# Editing a nanobody against a clostridial ClpX-type ZB domain

The target is a ClpX-type ZB domain-containing protein from Clostridia.

Target sequence: MPHCKKCGRPLEPIEIALTKKLINRASTEYMCLTCLSDFFKVSEQLLLDKAEEFRKQGCGLFTSFPQ

Starting nanobody, numbered sequentially rather than by an antibody scheme: QVQLVESGGGLVQAGGSLRLSCAASGSTSRLYSMGWYRQAPGKQREVVATSIINLLTNYADSVKGRFTISRDNDKNTVDLQMNNLKPEDTADYYCRAEEFRGIFTSEEYWGQGTQVTVSS

Predicted structure:
């Protein structure tokens, strides 16, 4: 079970995908949605909305998540 | 080290337009975020628009539909096109950039600001 590098909580697949998409596709370290929100200084909802946009655009990182 | 220089501020009548530009120089290869903040007299500094890695664009609700941020990574510039300006847009406008320092840490840089005054 991967955990957030910053706060240590367990990660959902969308959080791993967002880290890979927004920071580094090859990363083996990830942040949770809250820590990504703090890092980029955007709302969690904006990140979730963007993940859905990436999924609709066909990005393979996001193709298997429940909405 | 990164230096940010803003330009394009000035006095404009309500309904008018201005284009702000910010140029980054120095060690710019790790910049991932560039954007604009503003501070009106007696108010706290607030985000106006940010462009993050050219994938995320965020706007304050008060400027959506009127302001457009655009970024040129080849020139290391970020511009803010401000249309349909209103007196409440009057503020000092600051360019901000963020640089990756580690996988999940960053350093921020600020310009000195450019004044925008919108008269009624």
């Amino acid at each position: 079970m991967p955990h957030c590098k910053k706060c240590g909580r367990p990660l959902e697949p969308i959080e791993i995908a967002l880290t890979k998409k927004l920071i580094n596709r090859a990363s083996t370290e990830y942040m949770c949605l809250t820590c990504l929100s703090d890092f980029f200084k955007v709302s969690e909802q904006l990140l979730l909305d963007k993940a859905e946009e990436f999924r609709k655009q066909g990005c393979g990182l996001f193709t298997s998540f429940p909405q | 080290q990164v230096q940010l220089v803003e330009s394009g501020g000035g006095l404009v009548q309500a309904g008018g337009s201005l284009r702000l530009s910010c140029a980054a120089s120095g060690s710019t290869s790790r910049l991932y975020s560039m954007g604009w903040y503003r501070q009106a007299p007696g108010k706290q500094r607030e985000v106006v628009a940010t462009s993050i890695i050219n994938l995320l664009t965020n706007y304050a609700d008060s400027v959506k539909g009127r302001f457009t941020i655009s970024r040129d990574n080849d020139k290391n510039t970020v511009d803010l096109q401000m249309n349909n300006l209103k007196p409440e847009d009057t503020a000092d406008y600051y360019c901000r950039a963020e640089e990756f320092r580690g996988i999940f840490t960053s350093e921020e840089y600020w310009g000195q600001g450019t004044q925008v005054t919108v008269s009624s």

All structures and binding outcomes here are computed predictions, not measurements.

## CDR2 and CDR1

The starting design, which serves as the first reference, has no reliably modelled pose, so its CDR2 residue Leu56 has no known partners. Which direction does predicted binding move with L56P?

Upward, and this mutant becomes the reference. Pro56 rests against the target's helical residues Leu46 and Lys50. Leucine is nonpolar too, so the gain may come from proline shaping the loop to meet that helix.

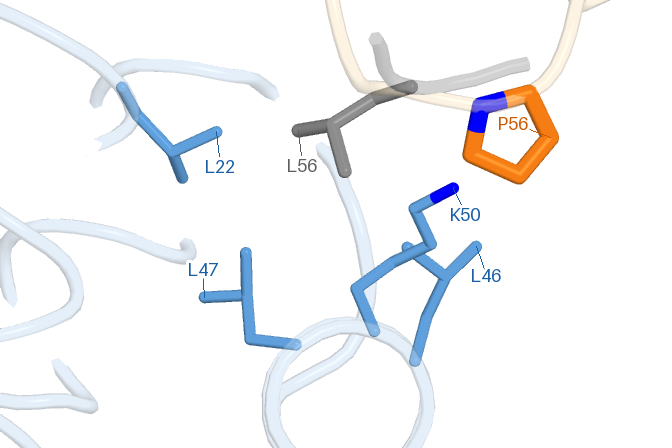
L56P near target Leu46, Leu47 and Lys50, with the old side chain gray, the new one orange and target residues blue. Throughout, dashed lines are the polar contacts of just the one model drawn; the text follows the consensus of the predictions, so the two can differ.

The binder's Tyr32, in CDR1, lies against target Phe39 and Phe40. Is the Y32H mutant predicted to bind less well than the reference?

Yes, weaker binding is predicted, and Tyr32 stays. The mutant has no dependable pose. Histidine's smaller, more polar ring probably covers the phenylalanines less well.

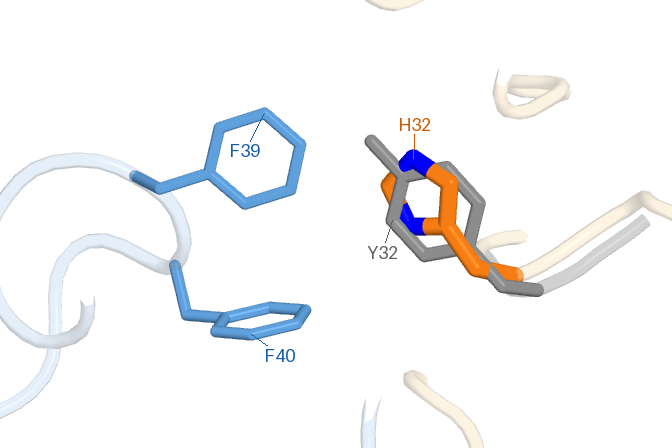
Y32H beside target Phe39 and Phe40.

## CDR3 and its neighboring loops

In CDR2, Asn54 touches target Phe54. In CDR3, Phe100 contacts target Ile23, Phe39 and Phe40, while Phe104 meets Lys5, Glu29, Tyr30 and Met31. Is predicted binding increased, decreased or unchanged by N54R, F100W and F104L together?

Greatly decreased, so all three are dropped. No trustworthy pose remains. Tryptophan could crowd the hydrophobic patch, but the added charge or the lost ring at 104 could equally be responsible.

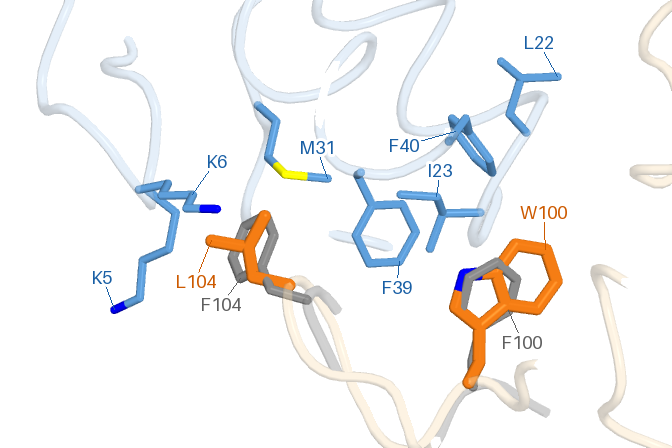
F104L and F100W among target Lys5, Ile23, Met31, Phe39 and Phe40.

The binder's Ile103 touches target Thr19, Ile23 and Glu29, next to Phe104 and its contacts around Met31. I103E with F104M: keep or toss, going by predicted binding?

Keep; predicted binding improves, and the pair enters the reference. Met104 lies on Glu29 and Met31, while Glu103 sits near the like-charged Glu29, normally a penalty. Flexible methionine may fit this loop surface better, but the contacts do not explain the gain, and neither edit is tested alone.

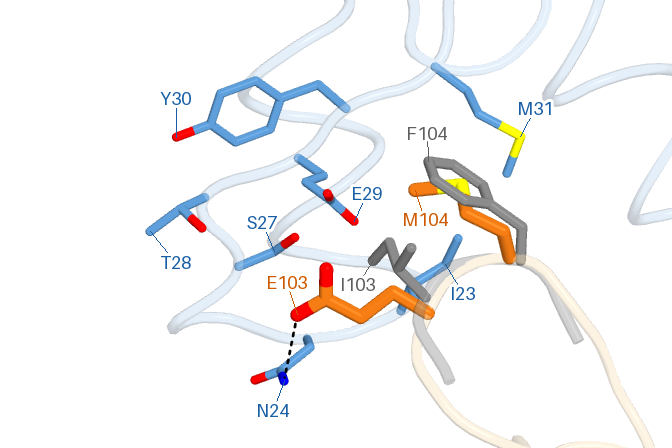
F104M and I103E near target Ile23, Glu29, Tyr30 and Met31.

The binder's Tyr32 contacts target Phe39 and Phe40, Ile52 contacts Phe40, and Pro56 contacts Leu46 and Lys50. Which way does predicted binding move with Y32H, I52V and P56F combined?

Upward, and all three carry forward. His32 holds on to Phe40, Val52 touches Phe40 and Val42, and Phe56 spreads across Val42, Leu46, Leu47 and Lys50. The binder's Ile53 takes over Leu22 and Phe40 from Leu55, which now meets target Phe54, and Glu103 is no longer close to Glu29 in this model.

Burying more hydrophobic surface under Phe56 is a plausible cause, though no edit can claim the credit alone. Y32H was unfavorable by itself, so either its partners outweigh its cost or the rearranged interface suits it better.

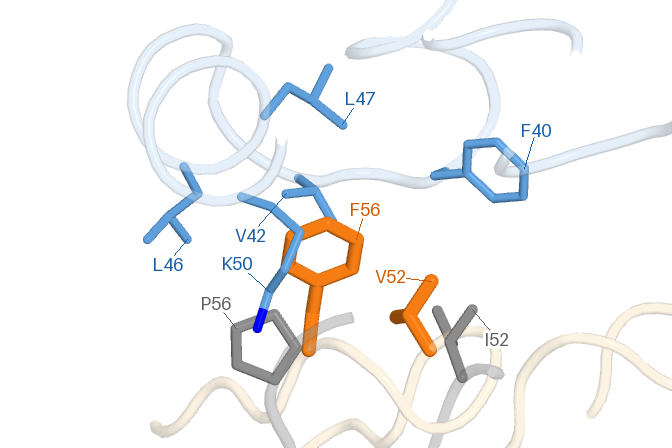
P56F and I52V against target Phe40, Val42, Leu46, Leu47 and Lys50.

The binder's Phe56 covers the patch around target Leu46, and Phe100 sits on Ile23, Phe39 and Phe40. Would a mutant with F56E and F100I be expected to bind less well?

Yes, much weaker binding is expected, and the reference stands. The mutant cannot be placed with confidence. Glutamate might seem a match for Lys50, but it would put a charge on largely nonpolar surface, while isoleucine removes a broad ring. Either could matter.

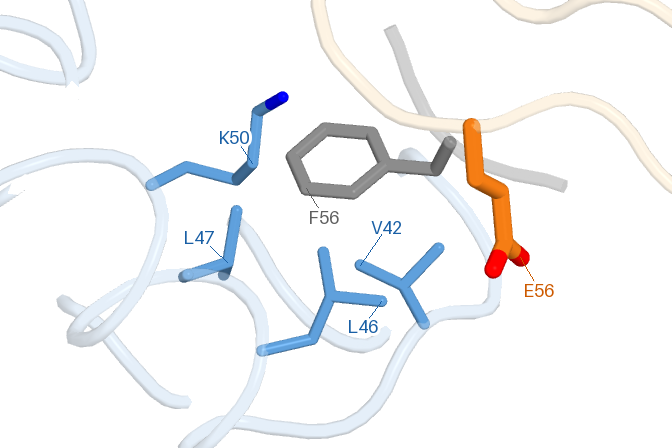
F56E near target Val42, Leu46, Leu47 and Lys50.

The binder's His32 leans on target Phe40. Does H32Q leave predicted binding increased, decreased or unchanged?

Decreased, so histidine stays. Gln32 still touches Phe40, and Met104 even picks up target Lys5, so the contacts alone do not explain the loss. A ring, whether tyrosine or histidine, may sit against phenylalanine better than a flexible amide does.

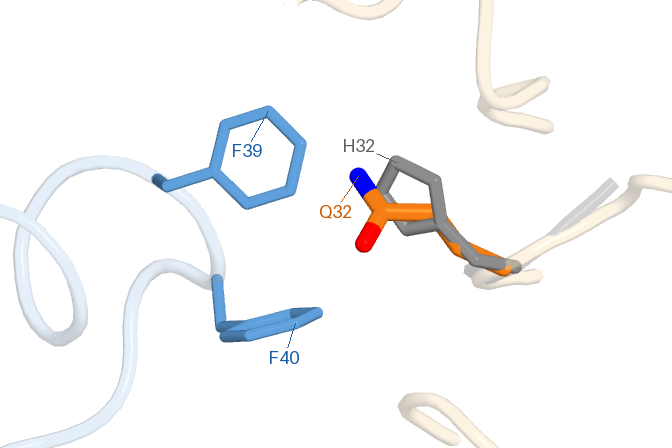
H32Q beside target Phe39 and Phe40.

## CDR3 along the target's loops

The binder's Glu98 forms a salt bridge with target Lys41, and Arg96 lies near that same positive charge. Met104 makes a backbone hydrogen bond to Lys6 and rests on Glu29, Tyr30 and Met31. R96S, E98V and M104V: keep or toss, on predicted binding?

Toss; predicted binding worsens sharply, and no reliable pose emerges. Any relief from removing the arginine is probably outweighed by losing the salt bridge, shortening residue 104, or both.

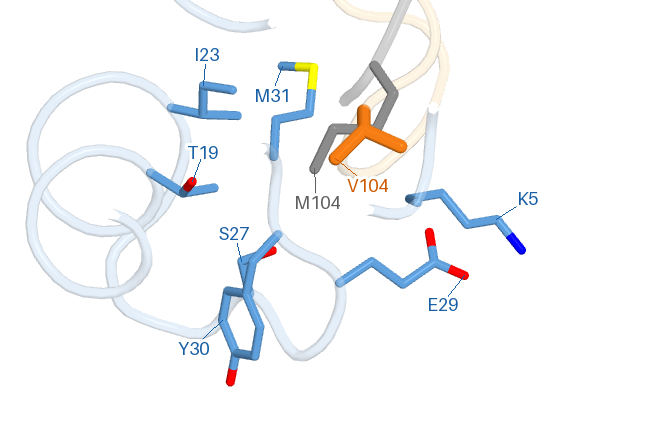
M104V near target Glu29, Tyr30 and Met31.

The binder's Phe100 contacts target Ile23, Phe39 and Phe40, and Met104 lies along Glu29 to Met31. Where does predicted binding go with F100I and M104A?

Far downward, and neither edit is kept. The pose becomes uncertain. Both edits shrink nonpolar side chains and probably leave gaps at the interface, though their shares cannot be separated.

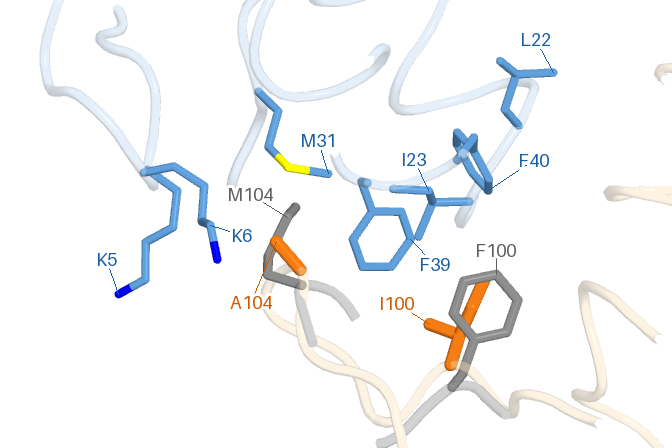
M104A and F100I among target Lys6, Ile23, Met31, Phe39 and Phe40.

The binder's Glu98 pairs with target Lys41. Is weaker binding predicted for E98P alone?

Yes, far weaker binding is predicted, so Glu98 remains. The nanobody shifts, and Pro98 touches Phe39 instead. His32 trades Phe40 for a hydrogen bond to the backbone of Ile23, Val52 loses Val42, and Ile53 loses Leu22. New contacts from binder Ser33 to Phe40 and Tyr37 to Lys41 do not compensate. The salt bridge probably helps position the binder, although proline may also distort CDR3.

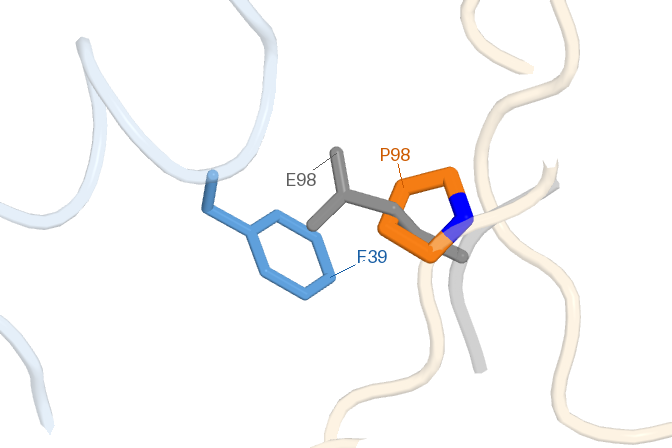
E98P near target Phe39, with the old binder overlaid on the new pose.

## Around the target's Leu22 and Phe40

The binder's Ile53 sits against target Leu22 and Phe40. How would one classify predicted binding after I53L: increased, decreased or unchanged?

Increased, making this mutant the reference. Leu53 keeps the same partners, and nearby Leu55 gains a backbone hydrogen bond to target Lys50. Moving the side chain's branch away from the backbone may let CDR2 settle more closely, with no change in size or polarity.

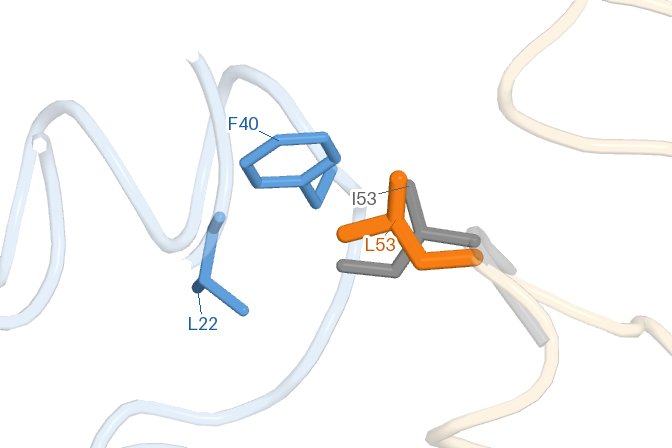
I53L beside target Leu22 and Phe40.

Neither the binder's Arg30, in CDR1, nor its Glu99, in CDR3, touches the target consistently. R30G with E99Q: keep or toss, as far as predicted binding goes?

Either; predicted binding is about the same, and the reference is retained. The replacements make no lasting contact, which probably explains why removing these charges matters so little.

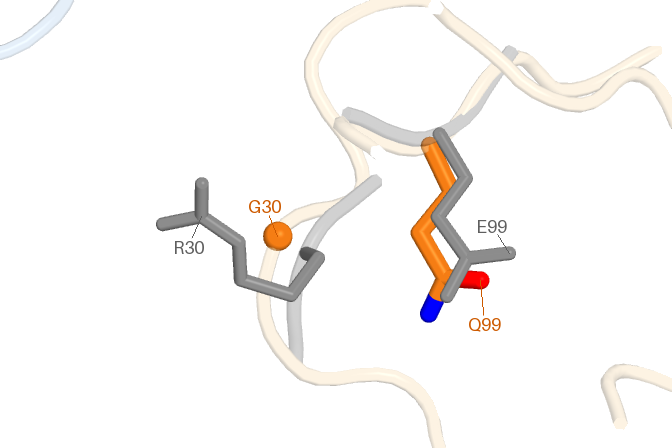
R30G and E99Q, with no target residue close enough to draw.

The binder's Val52 nestles against target Phe40 and Val42. Which direction does predicted binding take with V52Y?

Steeply downward, so valine stays. No convincing pose is found. Since both isoleucine and valine have been accommodated here, the space probably suits a compact aliphatic group and cannot take tyrosine's ring and hydroxyl.

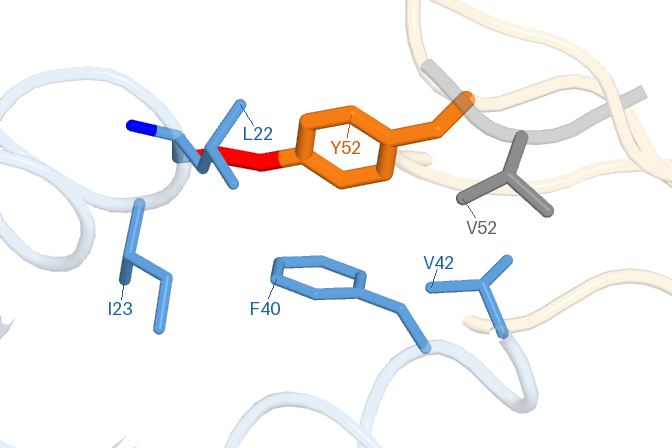
V52Y near target Leu22, Ile23, Phe40 and Val42.

The binder's Arg30 and Leu31 both lack a persistent target partner. Would R30G with L31I be expected to weaken binding?

No, comparable binding is expected, and the reference does not change. Gly30 and Ile31 likewise make no regular contact, suggesting that this stretch of CDR1 contributes little directly.

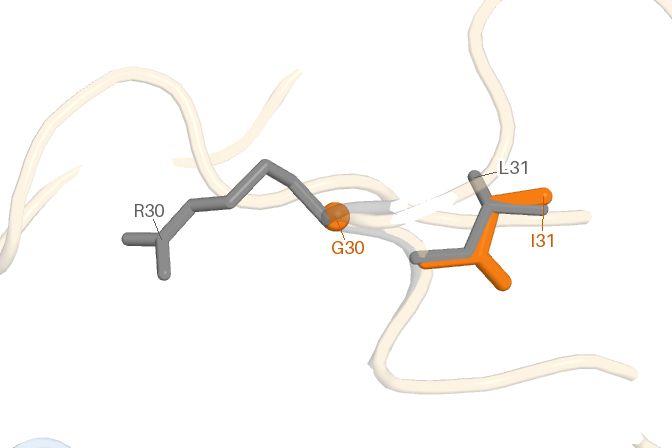
R30G and L31I, with no target residue within drawing range.

## The CDR2 and CDR3 tips and their surroundings

The binder's Leu55 lies on target Phe54 and makes a backbone hydrogen bond to Lys50. With L55Q, is predicted binding increased, decreased or unchanged?

Decreased, and leucine is retained. Gln55 preserves both interactions and adds another hydrogen bond to Lys50. A bond to a lysine that water can readily solvate probably earns too little to repay the loss of a nonpolar partner for Phe54.

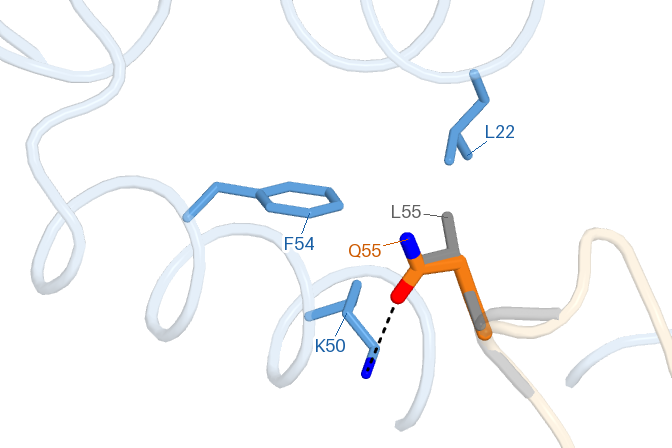
L55Q near target Leu22, Lys50 and Phe54.

In the current reference, the binder's Glu103 is again near the like-charged target Glu29. Met104 contacts Glu29, Tyr30 and Met31, with a backbone hydrogen bond to Lys6. E103L with M104Y: keep or toss, judging by predicted binding?

Toss; predicted binding worsens. Leu103 only grazes Glu29. Tyr104 touches Lys5, Thr19, Ile23, Glu29 and Met31 and hydrogen-bonds to Ser27 and the backbone of Glu29, but the Lys6 bond and Tyr30 contact are gone. The contacts do not clearly explain the loss. Still, this pair resembles the earlier Ile103 and Phe104, which also trailed glutamate and methionine, hinting that an aliphatic residue followed by a ring fits less well.

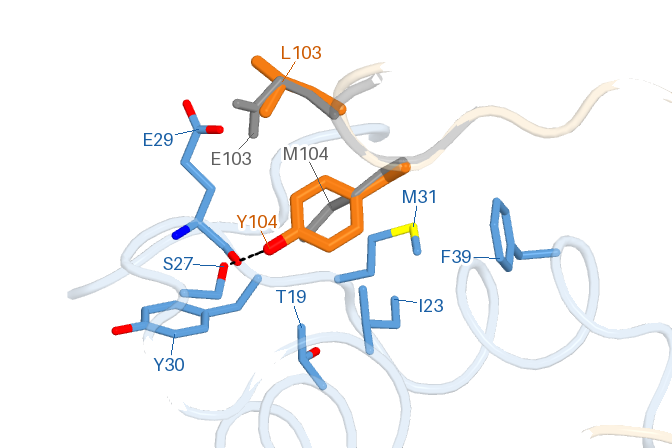
M104Y and E103L near target Thr19, Ile23, Ser27, Glu29 and Met31.

The binder's Leu31, in CDR1, and Glu108, in CDR3, have no stable contact with the target. Which way does predicted binding move with L31I and E108A?

Nowhere; it stays roughly flat, and the edits are not adopted. Ile31 and Ala108 also remain unengaged, so there is probably little to gain or lose.

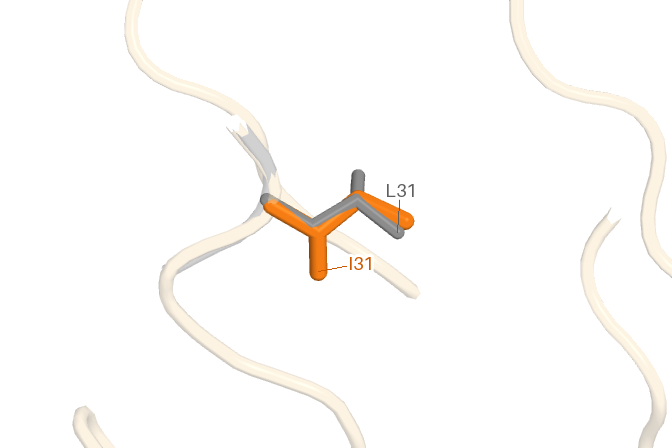
L31I, with no target residue near enough to show.

The binder's Glu99 lies between Glu98 and Phe100 but has no regular target partner of its own. Is the mutant with E99Q alone predicted to bind less well than the reference?

No, comparable binding is predicted, and the reference holds. Gln99 finds no partner either. Unlike the acid at 98, this one appears dispensable, presumably because it pairs with nothing on the target.

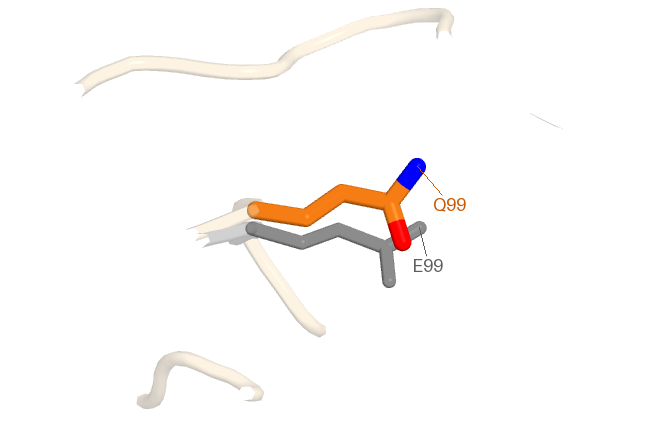
E99Q, with no target residue close enough to appear.

The binder's Phe56 covers target Val42, Leu46, Leu47 and Lys50, Phe100 contacts Ile23, Phe39 and Phe40, and Thr105 just brushes Lys6 and Phe39. Do F56Y, F100I and T105F leave predicted binding increased, decreased or unchanged?

Strongly decreased, and all three are discarded. The mutant has no dependable pose. A buried hydroxyl at 56 or crowding at 105 could contribute. F100I is common to this and two earlier large losses, which makes it a suspect, although it is never tested alone.

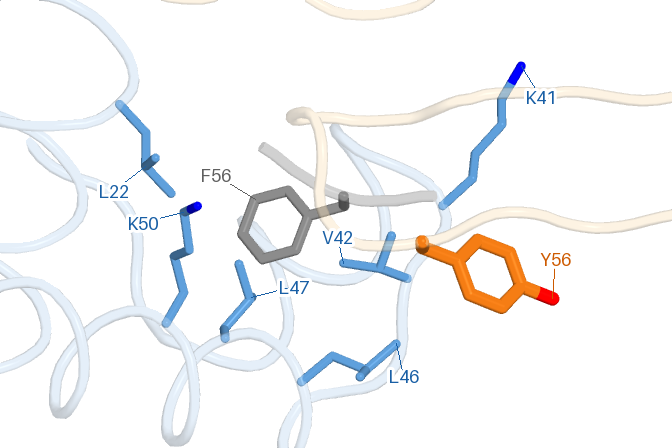
F56Y near target Val42, Leu46, Leu47 and Lys50.

## What the target wants

The best design overall is the reference established by I53L. It differs from the start by Y32H, I52V, I53L, L56F, I103E and F104M. It is predicted to bind far better than the start, with moderate confidence in the modelled interface.

Final sequence: QVQLVESGGGLVQAGGSLRLSCAASGSTSRLHSMGWYRQAPGKQREVVATSVLNLFTNYADSVKGRFTISRDNDKNTVDLQMNNLKPEDTADYYCRAEEFRGEMTSEEYWGQGTQVTVSS

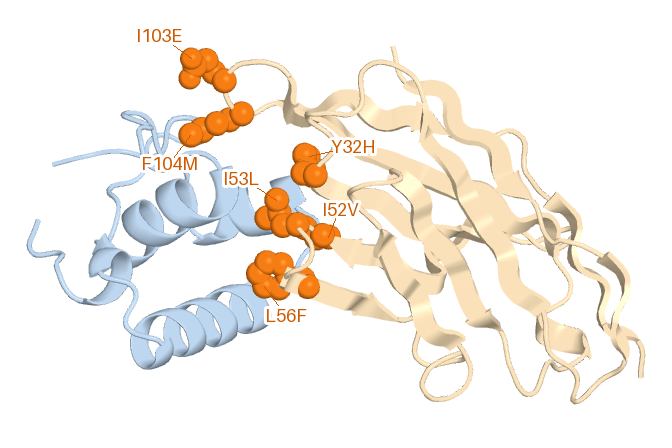
The whole final complex, with the target pale blue, the binder pale orange and the side chains that differ from the start as orange spheres.

The predictions favor close nonpolar coverage of the target's helices. Around target Leu22, Ile23, Phe39 and Phe40, that means a compact aliphatic side chain at binder position 52, leucine at 53, a ring at 32 and probably phenylalanine at 100. Binder Ser106 also touches Phe39 but is untested. Further along, the favored design has Phe56 over target Val42, Leu46, Leu47 and Lys50, and Leu55 against target Phe54.

At the target's loops, the predictions favor binder Glu98 opposite Lys41, and Met104 along Glu29 to Met31 with its backbone bond to Lys6. Binder Arg96 and Glu103 sit near like charges, but no mutant shows that removing either helps. Positions 30, 31, 99 and 108 tolerate the edits tried.

The predictions argue against a bulky residue at 52, glutamine at 32 or 55, and proline at 98. Less certainly, because those edits come in groups, they disfavor charge or a hydroxyl at 56, replacing Phe100, and shortening Met104. On this target, extra hydrogen bonds are not by themselves a sign of better predicted binding.